A tryptophan in a loop of the target, a CheW-like domain-containing protein from Pseudomonadota, marks the site where a nanobody is modelled to bind. Everything said here about structures and binding comes from computational prediction, not measurement.

Target: MAVNTQSIKCVILTLRKENVIVPNALVAEVISVKEVVETEDAPRWLLGNMSWRGEEVPLLSFEAAGGQDFPKVNLNTQAVVLYAVAKDGGVSKNPYMGLVMSGVPHVSFFSRDQIKSDIESLENTEEHPMVLQKVRINGASVSILDVDAMVAMVSGLAA

Starting nanobody: QVQLQESGGGLVQAGGSLRLSCAVSGITASKLDMYWYRQAPGKQRELVAIIYVIGRTKYADSAKGRFTISRDNTKNTVYLQMDNLKPEDTAVYYCNAQSRRGDYWGQGTQVTVSS

A model of the two together, with the target as the first chain:
């Protein structure tokens, strides 16, 4: 009985060349992107700011942060809105961030025993600034999204 | 007007060290991902190192363990420390900043490593 309570509800985010996972608790909403206001000389991974539920939300690109080009936002573009949890557990100045996706995300449940560190990957943290670590889930290599790093990336622009 | 100006290149013996500098004006270097590229005669320009906004770095295989990219935000300057230089490192080295609006490139600085 008690062993079955260790499952972790995750959202699998469908990106252009890979999928990444994030705990479901960090996902606020999946939306269609309507209008993005670009910022002059912003880094390539900051697509701009969008309005969502009365909040100004920075919209980020995982692919662009990894050095790939990302096409312009269009009427078919979807994004996940994530809670921007501060390191100390408090509310950050930017309480939300958007991440563009290339497909429909889906929910899955994994036991903690199924999520193993991917020791064979020597490139995990140095390869992508938004990746916390690579793990193996049922034999497949999957990247865990580093929301704290994303918060730091956006906060660094305000300085 | 955005300008990137490399300096610190020159002639050095194999096994030696050089520190390249990229002075940035017209834009804040700490708000962009910053890059070093190099181009040897007759070869295509290749990535050497990246420093991301958050301070994480990435290196080409040929540079790992020998080169270090860094940034001094008070001087708006990006550096490439190159140690244990080899003749194969001979190239023109370029500083690069990439933004949504486009790419900014310096004029390059020549590094020549003698055997």
């Amino acid at each position: 009985m008690a062993v079955n309570t260790q499952s972790i509800k995750c959202v699998i985010l469908t990106l252009r060349k890979e999928n990444v996972i994030v705990p479901n608790a960090l996902v606020a909403e999946v939306i269609s992107v309507k209008e993005v206001v670009e910022t002059e000389d912003a880094p390539r991974w900051l697509l701009g700011n969008m309005s969502w539920r009365g909040e100004e939300v920075p919209l980020l690109s995982f692919e662009a942060a990894g050095g790939q080009d990302f096409p312009k936002v269009n009427l078919n573009t979807q994004a996940v809105v994530l809670y921007a949890v501060a390191k100390d557990g408090g509310v950050s100045k930017n309480p939300y961030m958007g991440l563009v996706m290339s497909g429909v995300p889906h929910v899955s449940f994994f036991s903690r025993d199924q999520i193993k560190s991917d020791i064979e990957s020597l490139e995990n943290t140095e390869e992508h600034p938004m990746v916390l670590q690579k793990v193996r889930i049922n034999g497949a290599s999957v990247s865990i999204l580093d929301v704290d790093a994303m918060v730091a990336m956006v906060s660094g622009l305000a300085a | 007007q955005v300008q990137l100006q490399e300096s610190g290149g020159g002639l050095v013996q194999a096994g030696g060290s050089l520190r390249l500098s990229c002075a940035v004006s017209g834009i804040t270097a700490s708000k962009l991902d910053m890059y070093w590229y190099r181009q040897a005669p007759g070869k295509q320009r290749e990535l050497v190192a990246i420093i991301y906004v958050i301070g994480r770095t990435k290196y080409a295989d040929s540079a790992k363990g020998r080169f270090t990219i860094s940034r001094d935000n008070t001087k708006n300057t990006v550096y490439l420390q190159m140690d244990n230089l080899k003749p194969e490192d001979t190239a023109v080295y370029y500083c690069n900043a990439q933004s949504r609006r486009g790419d900014y490139w310096g004029q390059g600085t020549q590094v020549t490593v003698s055997s």

Numbering runs sequentially along each chain, not by an antibody scheme. The tryptophan is target W45, which hydrogen-bonds to binder D33 in CDR1. CDR2 lies against target P129 and the helix carrying M153, while CDR3 follows the acidic loop around target D41. Each round makes one change to the parent sequence, the best design so far.

Problem: How would you summarise the effect of R101Y, in CDR3, on binding?

Solution: Predicted binding is greatly reduced. The arginine lies against target E40 and forms a salt bridge with D41, whereas the tyrosine variant cannot be placed reliably on the target. Losing a positive charge beside an acidic loop is a plausible cause. R101 stays.

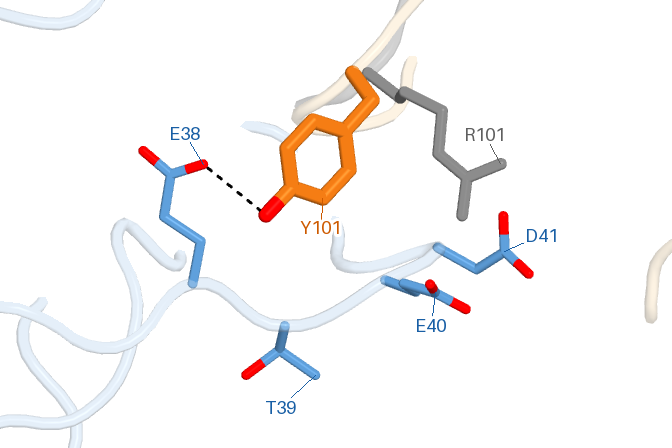
R101Y near target E40 and D41, with the old side chain gray, the new one orange and target residues blue. The close-ups each come from a single predicted structure, whose polar contacts are dashed; a bond that most other predictions lack is treated as absent in the text.

Problem: Is the Y52W variant, altered in CDR2, a stronger binder than the parent sequence?

Solution: Yes, it is predicted to be stronger. Tyrosine rests on target P129. Tryptophan keeps that contact, reaches E127 and hydrogen-bonds to the backbone of A65. Its larger ring system, which carries an NH donor, seems to span this surface better. Y52W enters the parent sequence.

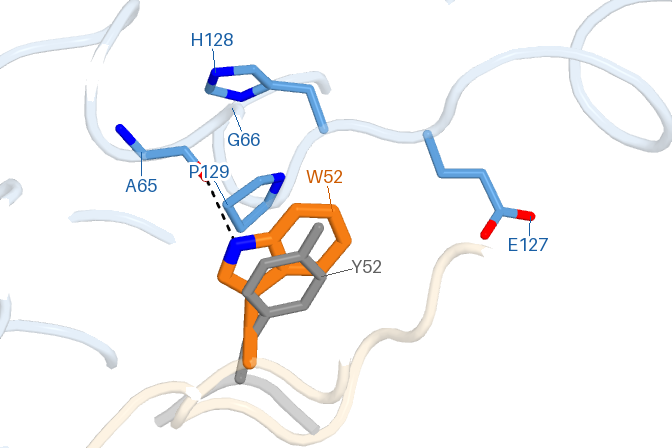
Y52W with target A65, E127 and P129.

Problem: What consequence does W52Q have for binding?

Solution: Modelled binding becomes far weaker, and no dependable complex emerges. Glutamine can also donate a hydrogen bond, but it lacks the broad face that tryptophan lays against target E127 and P129, so a donor alone appears insufficient. W52 is kept.

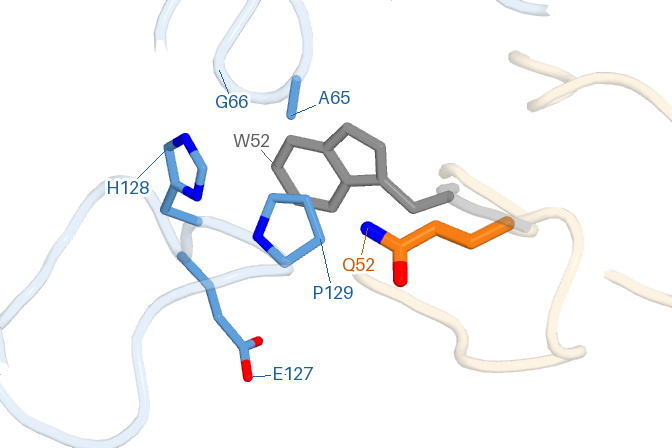
W52Q with target A65, E127 and P129.

Problem: Should we expect V53F, in CDR2, to leave binding intact or alter it?

Solution: Expect it to alter binding for the worse. Valine touches target W45, and phenylalanine adds M153 and G156 on the helix. More contact need not mean a better fit: the rigid ring may be awkward in this space. Valine remains.

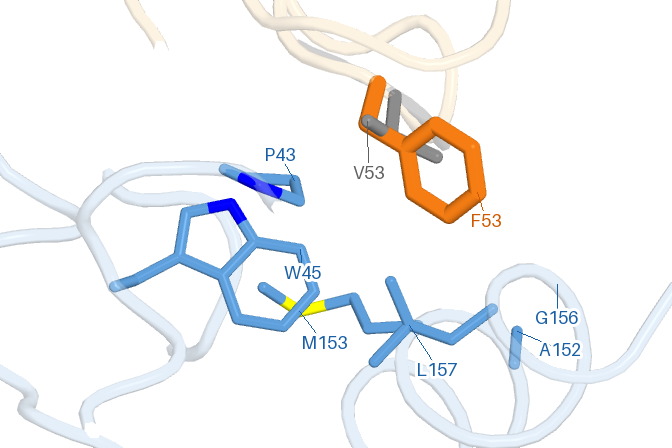
V53F with target W45, M153 and G156.

Problem: What, in brief, does S99L in CDR3 do to binding?

Solution: It enhances predicted binding. Serine only grazes target A42, P43 and R44, and leucine is similarly peripheral, also brushing D41. Elsewhere, binder R56 gains contact with target E127, while binder L32 and R100 leave P43 and R101 leaves E40. These shifts do not clearly explain the gain. S99L is carried forward.

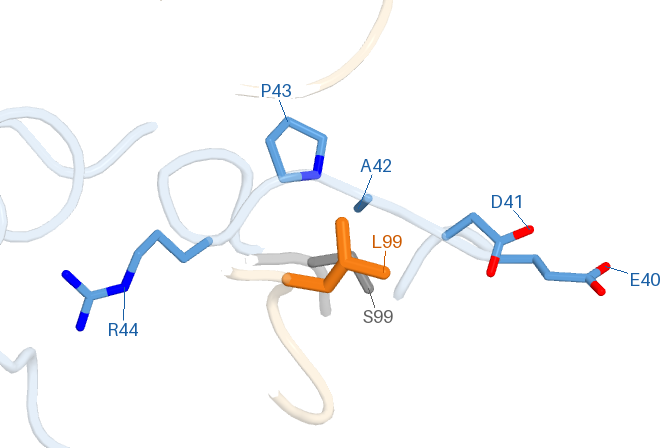
S99L beside the target loop from E40 to R44.

Problem: Does Q98Y, also in CDR3, make a stronger binder than the parent sequence?

Solution: No, the prediction is far weaker. Both side chains lie against target R44. Binder R101 gains a salt bridge with target E40, but binder W52 and R56 lose touch with E127. The bulky ring may shift how the nanobody sits. Q98 stays.

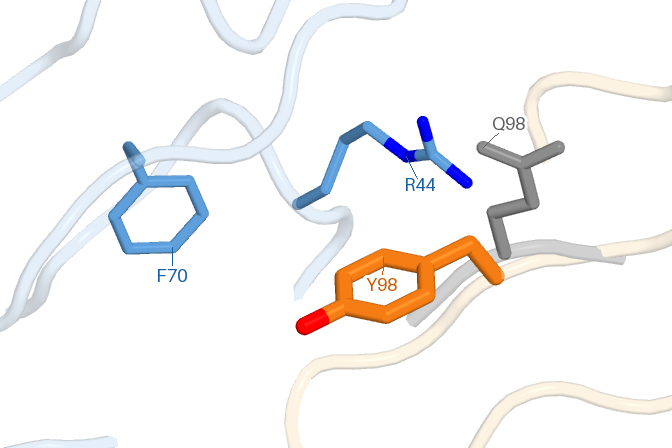
Q98Y with target R44 and F70.

Problem: What follows for binding from Q98F?

Solution: Computed binding becomes much weaker. Phenylalanine still meets target R44, and binder R56 again loses E127. With or without a hydroxyl, a ring fares poorly here, which suggests that slender, polar glutamine suits R44 better. The parent sequence is unchanged.

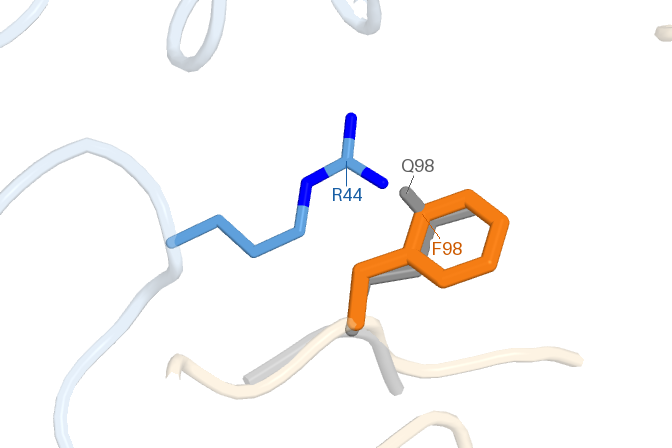
Q98F with target R44.

Problem: Will K58E, in CDR2, preserve binding or alter it?

Solution: It is predicted to alter binding greatly, for the worse. Lysine makes only glancing contact with target E126 and E127, yet with glutamate no reliable binding arrangement is found. Repulsion between neighbouring acids is the likely reason, since charge acts beyond direct contact. K58 is retained.

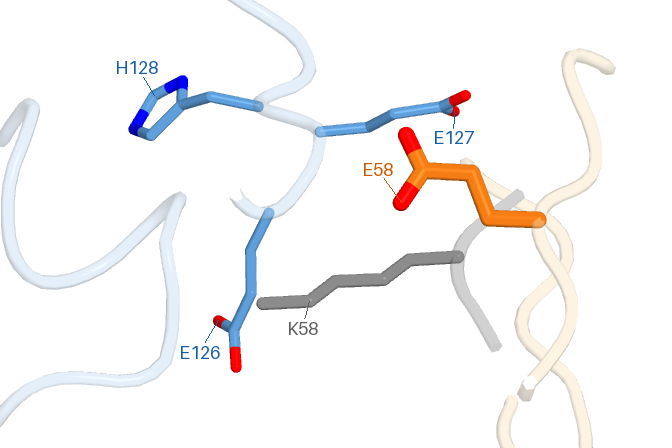
K58E with target E126, E127 and H128.

Problem: How would you sum up the effect of R56F, in CDR2?

Solution: Predicted binding is sharply reduced. Arginine lies along target E127 and P129, hydrogen-bonds to the backbone of H128, P129 and V131, and forms a salt bridge with D146. Phenylalanine rests on E127, H128 and P129 without those polar bonds. Binder K31 and L99 gain contacts, but W52 loses target E127 and I54 loses P129, so the ring may disturb its neighbours. R56 stays.

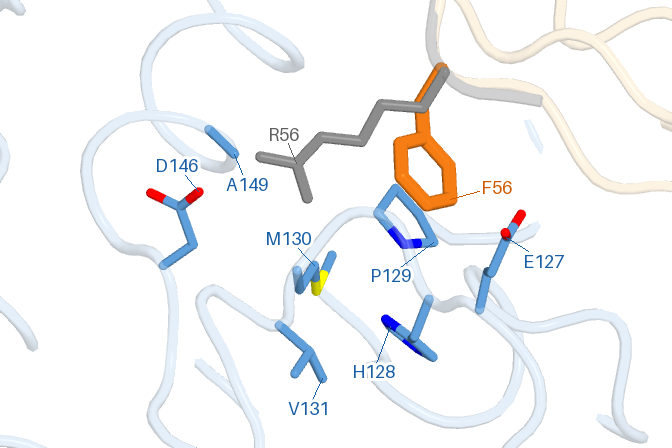
R56F with target E127, H128, P129, V131 and D146.

Problem: Does R56M bind more strongly than the parent sequence?

Solution: No, the two are predicted to be about equivalent. Methionine also gives up the polar bonds and touches target E127, H128 and P129, but binder I54 is not dislodged from P129. Packing by a long, flexible chain can apparently replace arginine's bonds, so their loss alone cannot explain the phenylalanine result. With no gain, arginine stays.

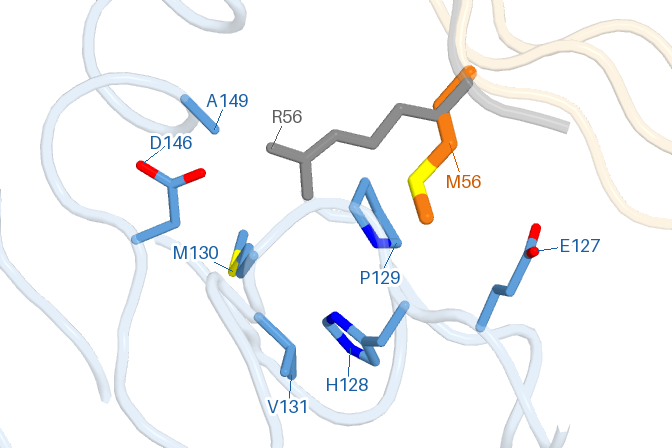
R56M with target E127, H128, P129, V131 and D146.

Problem: What consequence does R101K have for binding?

Solution: Essentially none is predicted. In the current parent sequence, R101 forms its salt bridge with target E38. Lysine merely lies against E38, and binder L99 gains contact with D41. Set beside the tyrosine result, this suggests that a flexible, positive side chain matters more than a particular bridge. R101 is kept.

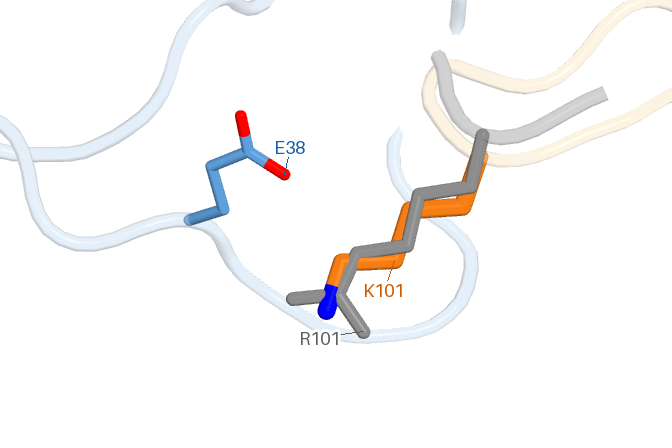
R101K with target E38.

Problem: Should we expect binding to stay the same with R56Q?

Solution: No, expect weaker binding. Glutamine only skims target E127, H128 and P129. It seems to supply neither arginine's polar bonds nor methionine's nonpolar packing, and it is not adopted.

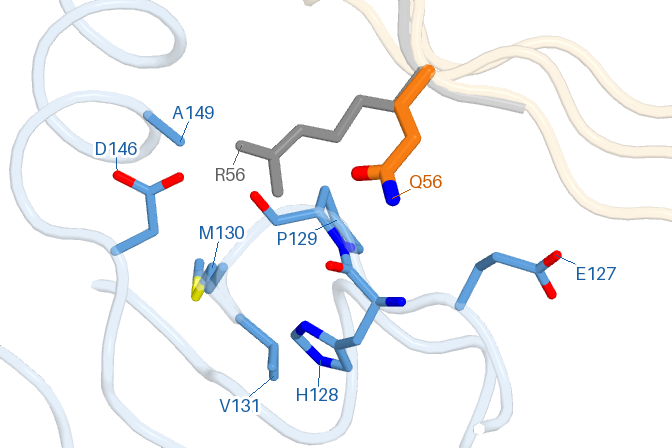
R56Q with target E127, H128, P129, V131 and D146.

Problem: What is the overall effect of R56N on binding?

Solution: Modelled binding is greatly reduced. Asparagine, shorter than glutamine, keeps just a faint contact with target P129 and none of arginine's bonds. It probably cannot reach far enough along this loop. R56 remains.

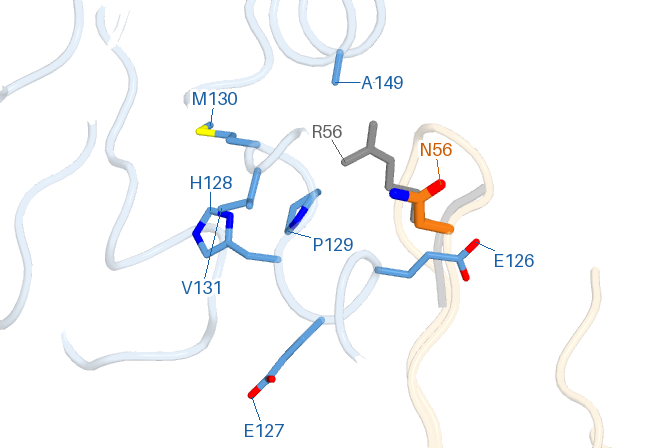
R56N with target E127, H128, P129 and V131.

Problem: Is the V53L variant a stronger binder than the parent sequence?

Solution: Yes, it is computed to be stronger. Valine by now only brushes target M153, whereas leucine nestles against W45, M153 and L157. Binder K58 gains target E127 as R56 releases it, and L99 gains D41. Leucine seems to fill this hydrophobic patch with more reach than valine and less rigid bulk than phenylalanine. V53L joins the parent sequence.

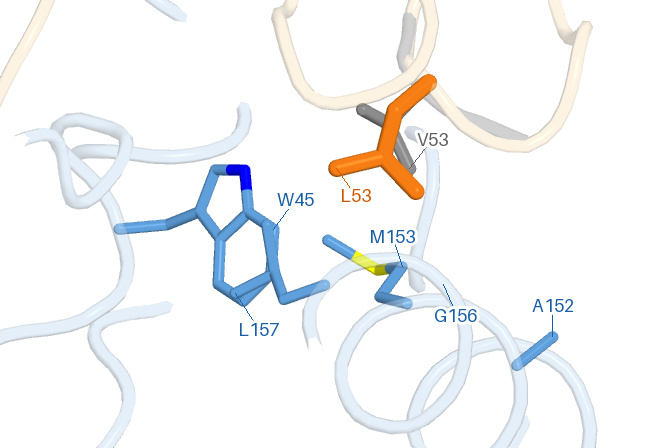
V53L with target W45, M153 and L157.

Problem: What does R100L, in CDR3, mean for binding?

Solution: Predicted binding becomes stronger. Leucine gives up arginine's salt bridge with target E38 and packs against that residue instead, keeping the contacts with A42 and L47 and the main-chain hydrogen bond to A42. Elsewhere, binder K58 gains a salt bridge with target E126, and W52 loses E127. Position 100 apparently needs nonpolar packing more than charge. R100L is carried forward.

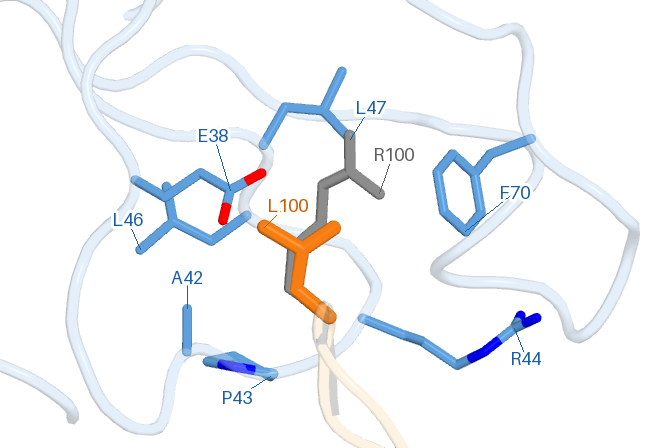
R100L with target E38, A42 and L47.

Problem: Should we expect W52M to leave binding intact or alter it?

Solution: Expect it to alter binding, much for the worse. Methionine still touches target P129 but loses the hydrogen bond to A65. Binder R56 also loses its packing on P129 and its bonds to V131 and D146, and new contacts from binder L32 and K58 do not compensate. The tryptophan may both grip the target and support the rest of CDR2. W52 stays.

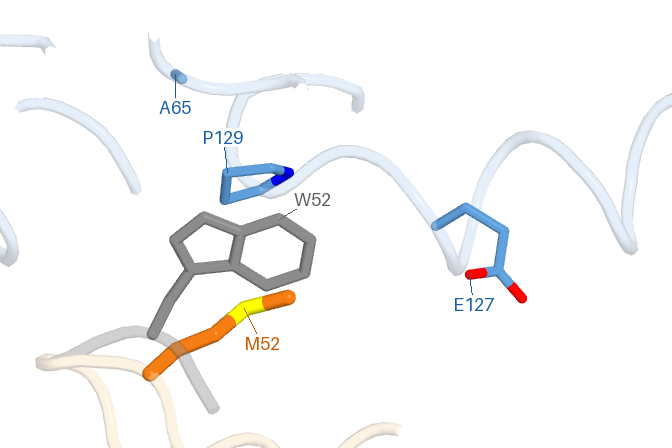
W52M with target A65, E127 and P129.

The best design overall carries Y52W, V53L, S99L and R100L. It is predicted to bind far better than the starting nanobody, with a confidently modelled interface.

Final nanobody: QVQLQESGGGLVQAGGSLRLSCAVSGITASKLDMYWYRQAPGKQRELVAIIWLIGRTKYADSAKGRFTISRDNTKNTVYLQMDNLKPEDTAVYYCNAQLLRGDYWGQGTQVTVSS

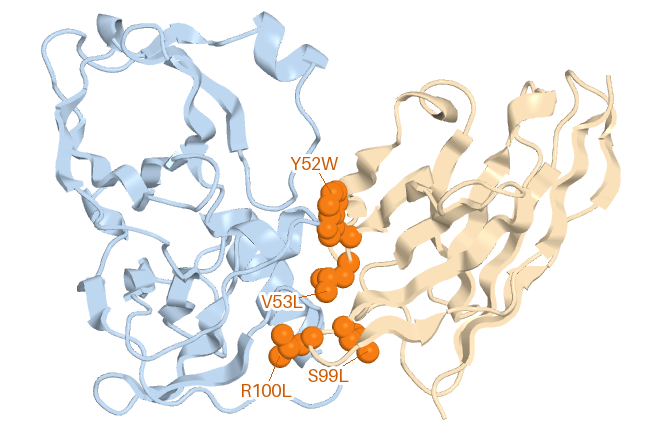
The final complex, with the target pale blue, the binder pale orange and the side chains that differ from the start as orange spheres.

What, then, does this target want from a binder? In CDR2, the predictions favor tryptophan at 52, spanning target A65 and P129, and leucine at 53, against W45, M153 and L157. They favor a long, flexible chain at 56, either arginine or methionine, and lysine at 58 beside target E126 and E127. In CDR3, they favor glutamine at 98 against target R44, leucines at 99 and 100 along the loop around A42, and a positive residue at 101 near E38. Binder I27, K31, D33 and I54 also contribute contacts, but no round tests them.

The predictions argue against glutamine or methionine at 52, shorter amides at 56, an acid at 58, and the aromatic rings tried at 53, 56, 98 and 101.